# Tuning a minibinder against a HotDog domain

The target was an acyl-CoA thioesterase-like N-terminal HotDog domain-containing protein from an Actinomycetes bacterium, possibly represented here by just one domain.

Target sequence: MTQPEALLLERLAVVLATSPAVPYLGLRGEIVDARVVVTLPGLEQHVGDVSQRSVHGGVLAAFLETAALAMLQAHGSGDPVKALSFTSAFVRPAQVVDTYAAVDVVRIGRRIAHVRVGAWQGDVDNFVATGQGTFSLR

The binder began as this 79-residue miniprotein: SSDKDIVLFTVKVRKDGEASIKKESKTEPTEKSLLFARQAEFMGKFLAASSGLNVTFKISYNKKTQSAIVTAIYTDEDN

A model of the two together, with the target as the first chain:
């Protein structure tokens, strides 16, 4: 792991540790092939549909948005990043196992960033959920 | 068009934790759709608190993709 990646990983860990949602979500961050990947662990508290034992839809939405915010904040200058809007689509039920999200920057300006998020549980090519959002950088 | 998302609920969560769910569809909600709105409300309390902003969720269903869609809009005003 390179020194710039090690610094990015440290900043990501700090951002995730300071989010009020993270104690409930249990998020972890890592750098995979120079990309930020955030993990939502498969925890029983995340069960939203008891009959199918699927992950809580609100938890998934919060996870996608928090992953995006954390990536932008870890890469940023230290100024707070704020969500303006975020849209989540749930394409299939998520099992209660680890869920991974990667964040792609669609556009980044001085004040506004647009991002896309994909989340998967096994096959990176088969998303359980996707998201896109607009964030204030200042 | 008939392929547009069907809006089911609006969920408003204030930064102080006050929340409400408004049914937008004339059709009676299914158990699963109502559960989803309550899940958005629950997590919205964390999101509003962590951002220091009010959040409004629009919960929709896309018939073509058979997917639930949640759009969160953040505002600083108490409106």
């Amino acid at each position: 792991m390179t020194q710039p990646e090690a610094l990015l990983l440290e900043r990501l860990a700090v951002v995730l540790a300071t989010s009020p949602a993270v104690p409930y979500l249990g998020l972890r961050g890592e750098i995979v092939d120079a990309r930020v990947v955030v993990t939502l662990p498969g925890l029983e508290q995340h069960v939203g549909d008891v009959s199918q034992r699927s992950v809580h839809g609100g938890v998934l939405a919060a996870f996608l948005e928090t992953a995006a915010l954390a990536m932008l904040q870890a890469h940023g200058s230290g100024d707070p990043v704020k969500a303006l809007s975020f849209t989540s689509a749930f394409v299939r039920p998520a099992q209660v196992v680890d869920t991974y999200a990667a964040v792609d920057v669609v556009r980044i300006g001085r004040r506004i960033a647009h991002v896309r998020v994909g989340a998967w549980q096994g096959d990176v090519d088969n998303f359980v959920a996707t998201g896109q959002g607009t964030f204030s950088l200042r | 068009s008939s392929d547009k998302d069907i809006v089911l609920f609006t969920v408003k969560v204030r930064k102080d934790g006050e929340a409400s769910i408004k049914k937008e569809s004339k059709t009676e909600p299914t158990e699963k759709s109502l559960l989803f709105a309550r899940q958005a409300e629950f997590m919205g309390k964390f999101l509003a608190a962590s951002s220091g902003l009010n959040v409004t969720f629009k919960i929709s269903y896309n018939k073509k993709t058979q997917s639930a869609i949640v759009t969160a809009i953040y505002t600083d005003e108490d409106n």

The target's site combined a strand, running from K82 to F90, with a largely nonpolar helical surface that included Y24, L25, G57, G58, V59 and A62. The binder paired its fourth strand with the target strand and laid its first helix on that surface.

All structures and binding effects described here came from a prediction model, not from laboratory tests. Each step applied one or two swaps to the working design, the best binder up to that point.

## The helix and its surroundings

Step 1, L47→F with Y74→F, was classed as strongly reducing predicted affinity. Binder L47 had rested on target A62, while Y74 hydrogen-bonded to target E65, lay against A83 and paired backbones with L84. Afterwards the model could not place the binder reliably. Crowding by the larger ring or loss of the tyrosine hydroxyl could have been responsible.

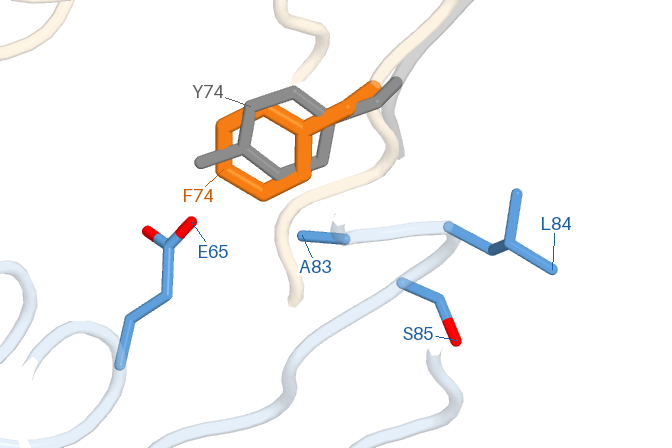
Y74→F beside target E65, A83, L84 and S85, with the old side chain gray, the new one orange and target residues blue. Dashes in these pictures mark polar contacts in a single prediction; a bond that most other predictions lack is treated as absent in the text.

With L53→I in step 2, the binder was predicted to grip far worse. This loop leucine had only grazed target A83, yet its isomer left no dependable binding arrangement. So faint a contact did not explain the result.

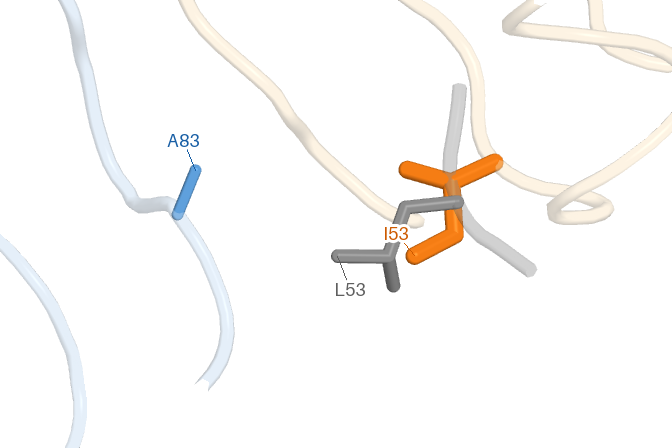
L53→I near target A83.

In step 3, the modelled effect of F36→S with Q39→D was a large reduction in binding. Binder F36 had covered target G57 and F90, whereas serine made no lasting contact. D39 stayed against target H56 and hydrogen-bonded to it, and binder F42 reached H56 too, but M43 lost target Y24 and L25. The lost nonpolar packing plausibly outweighed the gains, though neither swap was tested alone.

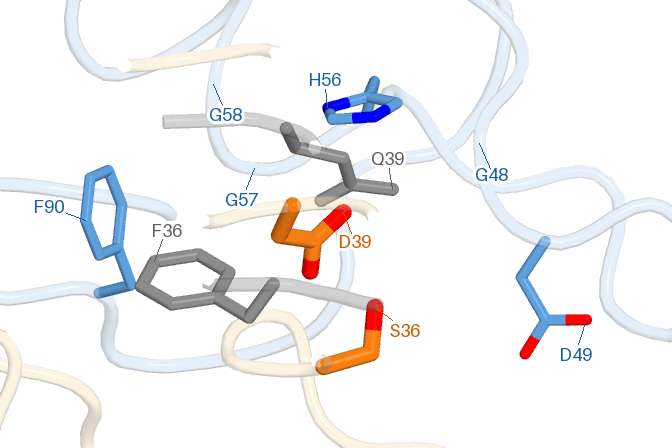
F36→S and Q39→D with target residues including H56, G57, G58 and F90.

Step 4, K32→R with I69→F, was classed as enhancing predicted affinity. On the binder helix, lysine had merely brushed target D49 and Q52, while arginine formed a salt bridge with D49. On the strand, isoleucine had skimmed target T87, S88 and A89, while phenylalanine settled onto A89. Arginine's reach and the ring's broad face may each have helped. Both swaps entered the working design.

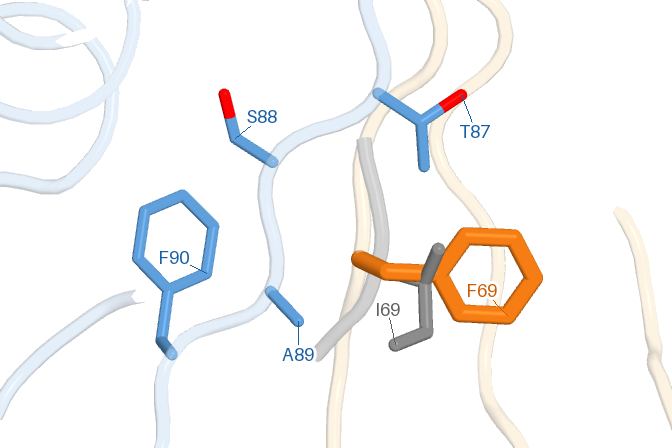
I69→F along target T87, S88, A89 and F90.

## The end of the paired strand

With Y74→F alone in step 5, the binder was expected to hold on far less well. No credible complex remained. Phenylalanine kept the ring but lacked the hydroxyl, suggesting that the hydrogen bond to the carboxylate of target E65 was an important anchor. This swap could have accounted for step 1 by itself, leaving the effect of L47→F unknown.

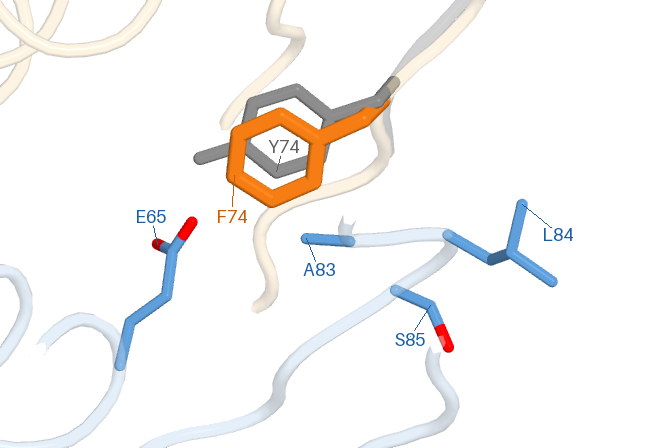
Y74→F facing target E65, A83, L84 and S85.

The computed effect of step 6, I73→M with Y74→F, was a steep drop in binding. Binder I73 had lightly touched target L84 and S85, and the variant had no well-defined position on the target. Methionine evidently did not make up for the missing hydroxyl next door.

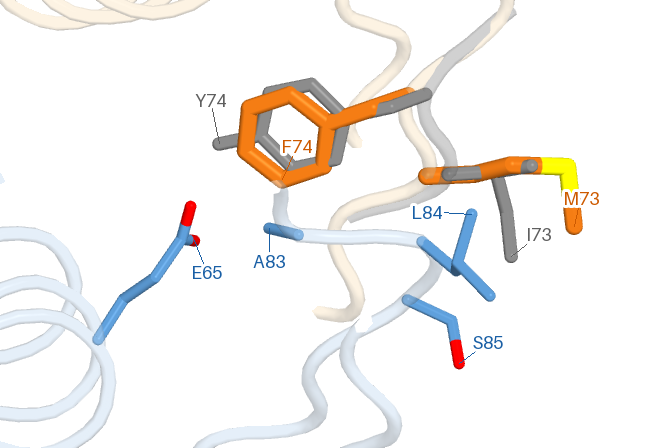
I73→M and Y74→F, laid onto the earlier design's pose, near target E65, A83, L84 and S85.

## The middle of the helix and strand

Step 7, M43→F with V70→I, fell in the strongly affinity-reducing class, as modelled. Binder M43 had nestled among target Y24, L25, G58, V59 and A62, and phenylalanine lost L25 and A62. I70 kept valine's backbone bond to target S88 and its packing against F90. A rigid ring may have fitted this hollow less well than flexible methionine, although a cost from V70→I could not be excluded.

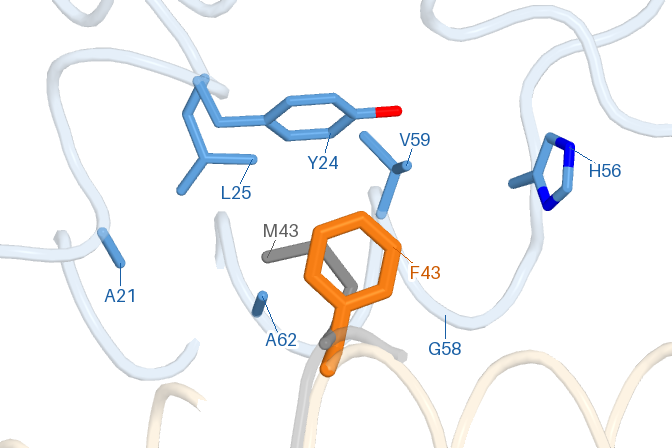
M43→F among target residues including Y24, L25, G58, V59 and A62.

With F46→S in step 8, the predicted grip became much weaker. The binder's phenylalanine had leaned on target A21, and with serine the docking became uncertain. A small polar side chain probably could not cover that nonpolar patch.

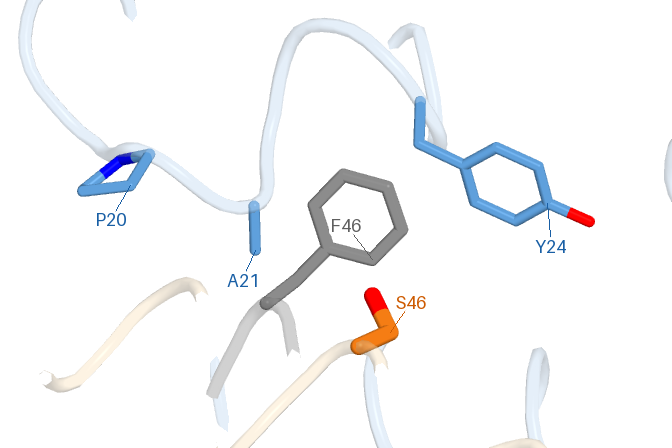
F46→S near target P20, A21 and Y24.

In step 9, the expected effect of S67→K with A72→L, judged against the working design, was a large loss of binding. Binder S67 had scarcely met target F90, while A72 shared a backbone hydrogen bond with target F86. The model found no convincing fit for the variant. Extra bulk within the strand pairing was one possible cause.

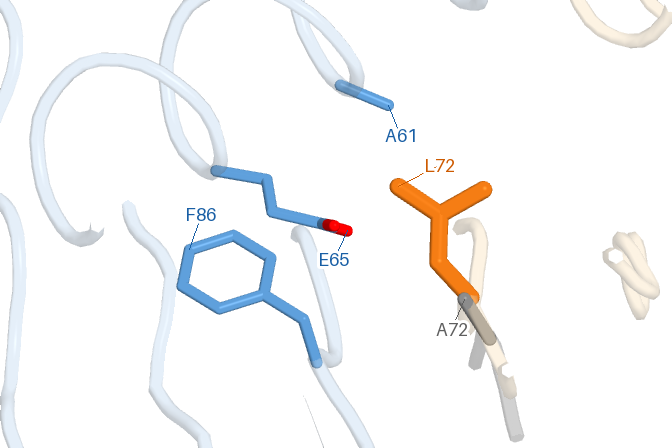
A72→L beside target A61, E65 and F86.

Step 10, I73→S, was predicted to be strongly affinity-reducing. Both side chains made only glancing contact with target L84 and S85, so the contacts gave no explanation. Isoleucine's preference for strands may have helped the binder keep its shape.

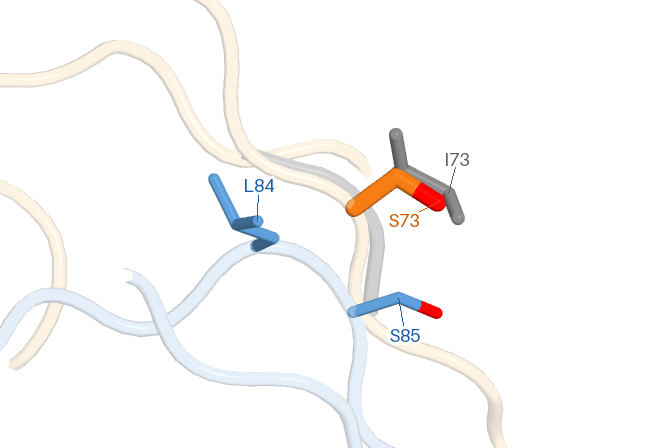
I73→S next to target L84 and S85.

## The rim and the core

With L35→H and L53→Y in step 11, the binder was modelled as gripping much less firmly. Binder L35 had just reached target G48, and histidine added only a faint touch of H56. Y53 exchanged leucine's marginal contact with target A83 for packing and a hydrogen bond with K82. These gains left the decline unexplained, a reminder that added contacts need not improve a design.

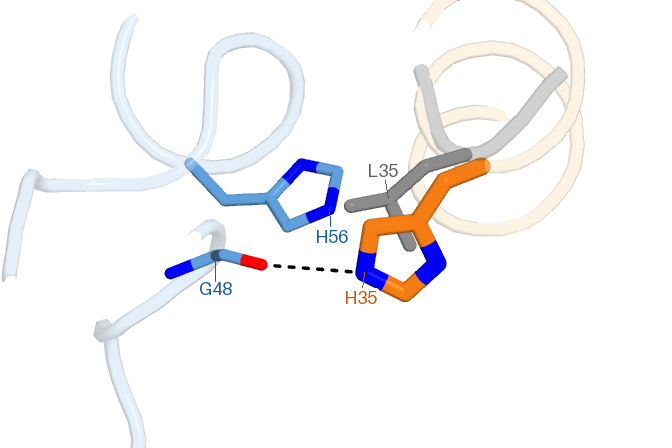
L35→H near target G48 and H56.

The predicted effect of M43→V in step 12 was a sharp reduction in binding. Methionine had stretched from target Y24 and L25 across to A62, whereas the valine variant could not be docked with any certainty. Together with step 7, this suggested a need for both length and flexibility.

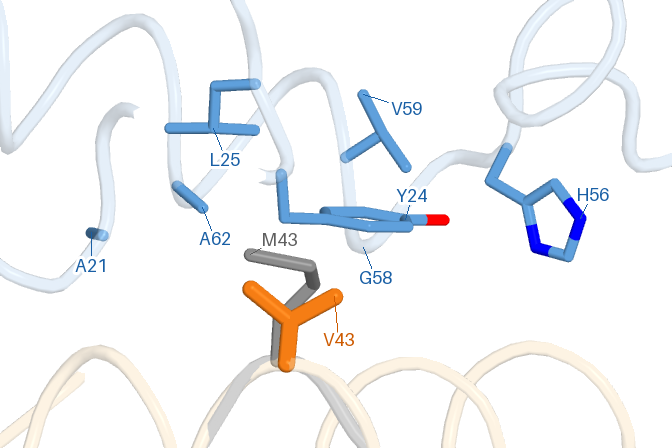
M43→V amid target residues including Y24, L25, V59 and A62.

Step 13, R32→K with Y74→L, was classed as greatly lowering computed affinity. The swaps replaced the binder's partners for target D49 and E65, and no trustworthy arrangement emerged. Because the starting design had docked with lysine, suspicion fell mainly on leucine, which, like phenylalanine, had no hydroxyl to offer.

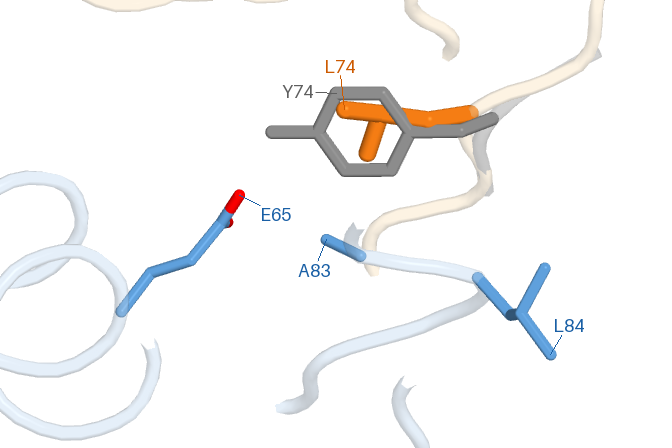
Y74→L, overlaid on the earlier design's pose, beside target E65, A83 and L84.

With R32→V in step 14, the expected hold on the target was far poorer. The salt bridge to target D49 vanished, and short, uncharged valine found no consistent partner. This supported a role for arginine, without settling how the two swaps of step 4 had shared the benefit.

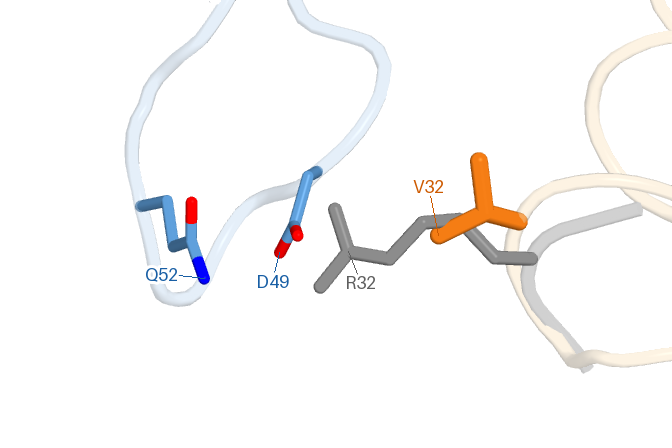
R32→V opposite target D49 and Q52.

In step 15, the modelled effect of A72→L alone was a large fall in binding. Where alanine had paired with target F86, leucine left the binder's placement unresolved. Since that bond used only backbone atoms, the larger side chain probably interfered with close approach. This swap was enough to account for step 9, so S67→K could not be judged.

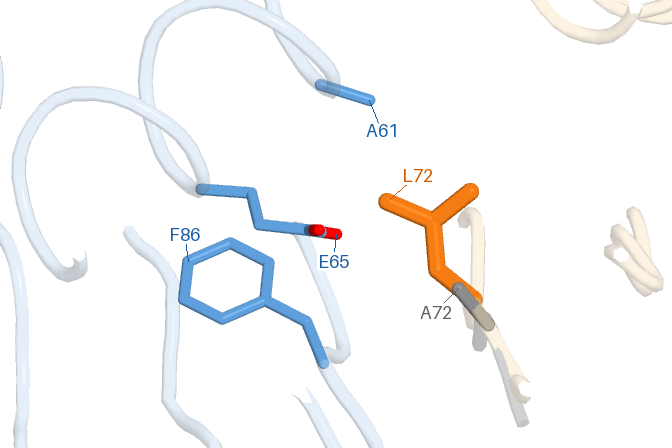
A72→L facing target A61, E65 and F86.

Step 16, Q39→S, was predicted to be affinity-enhancing. Serine still lay against target H56, but hydrogen-bonded to the backbone of G58, where glutamine had used that of G57. Binder F46 also gained contact with target P20. The shorter side chain may have let the helix seat more snugly, and the swap was kept.

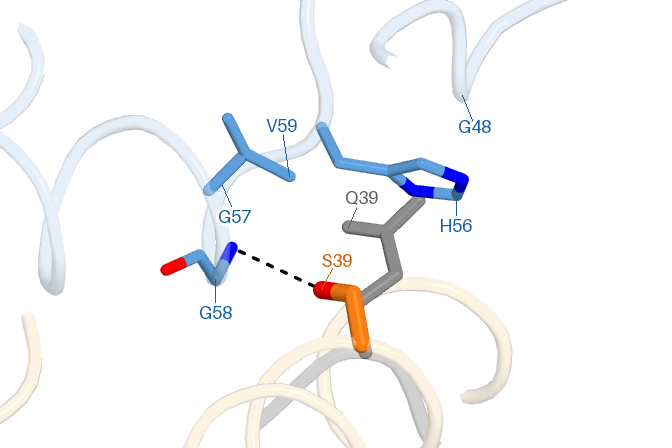
Q39→S with target G48, H56, G57, G58 and V59.

## The whole interface

The best design overall carried K32→R, Q39→S and I69→F. It was predicted to bind far better than the starting design, and its interface was modelled with confidence.

Final sequence: SSDKDIVLFTVKVRKDGEASIKKESKTEPTERSLLFARSAEFMGKFLAASSGLNVTFKISYNKKTQSAFVTAIYTDEDN

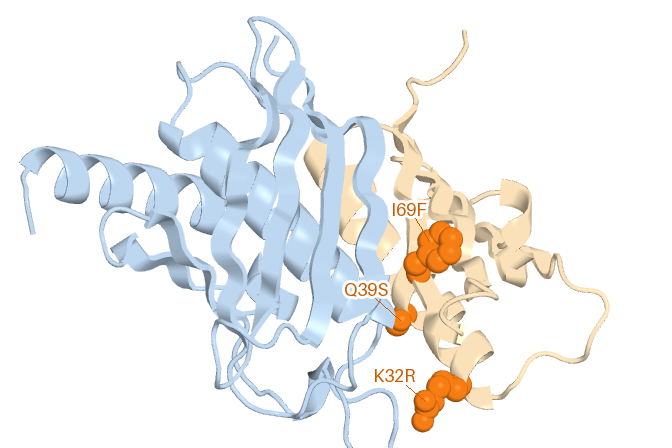
The final complex, with the target pale blue, the binder pale orange and side chains changed from the start as orange spheres.

On the binder helix, the predictions favored flexible M43 in the hollow around target L25 and A62, flanked by aromatic F36 and F46. F42, L47 and S50 supplied further packing. The preferred polar residues were a long, positive R32 for target D49 and a small S39 for the backbone of target G58.

On the binder strand, they favored backbone pairing through V70, A72 and Y74, with T71 hydrogen-bonding to target T87. Position 72 did best small, 73 as isoleucine, and 74 with a tyrosine hydroxyl for target E65. F69 covered target A89, though its separate contribution was untested.

The predictions argued against removing that hydroxyl or the salt bridge, enlarging binder A72, shrinking M43, F46 or I73, or assuming that a lightly contacting residue such as L53 was free to change.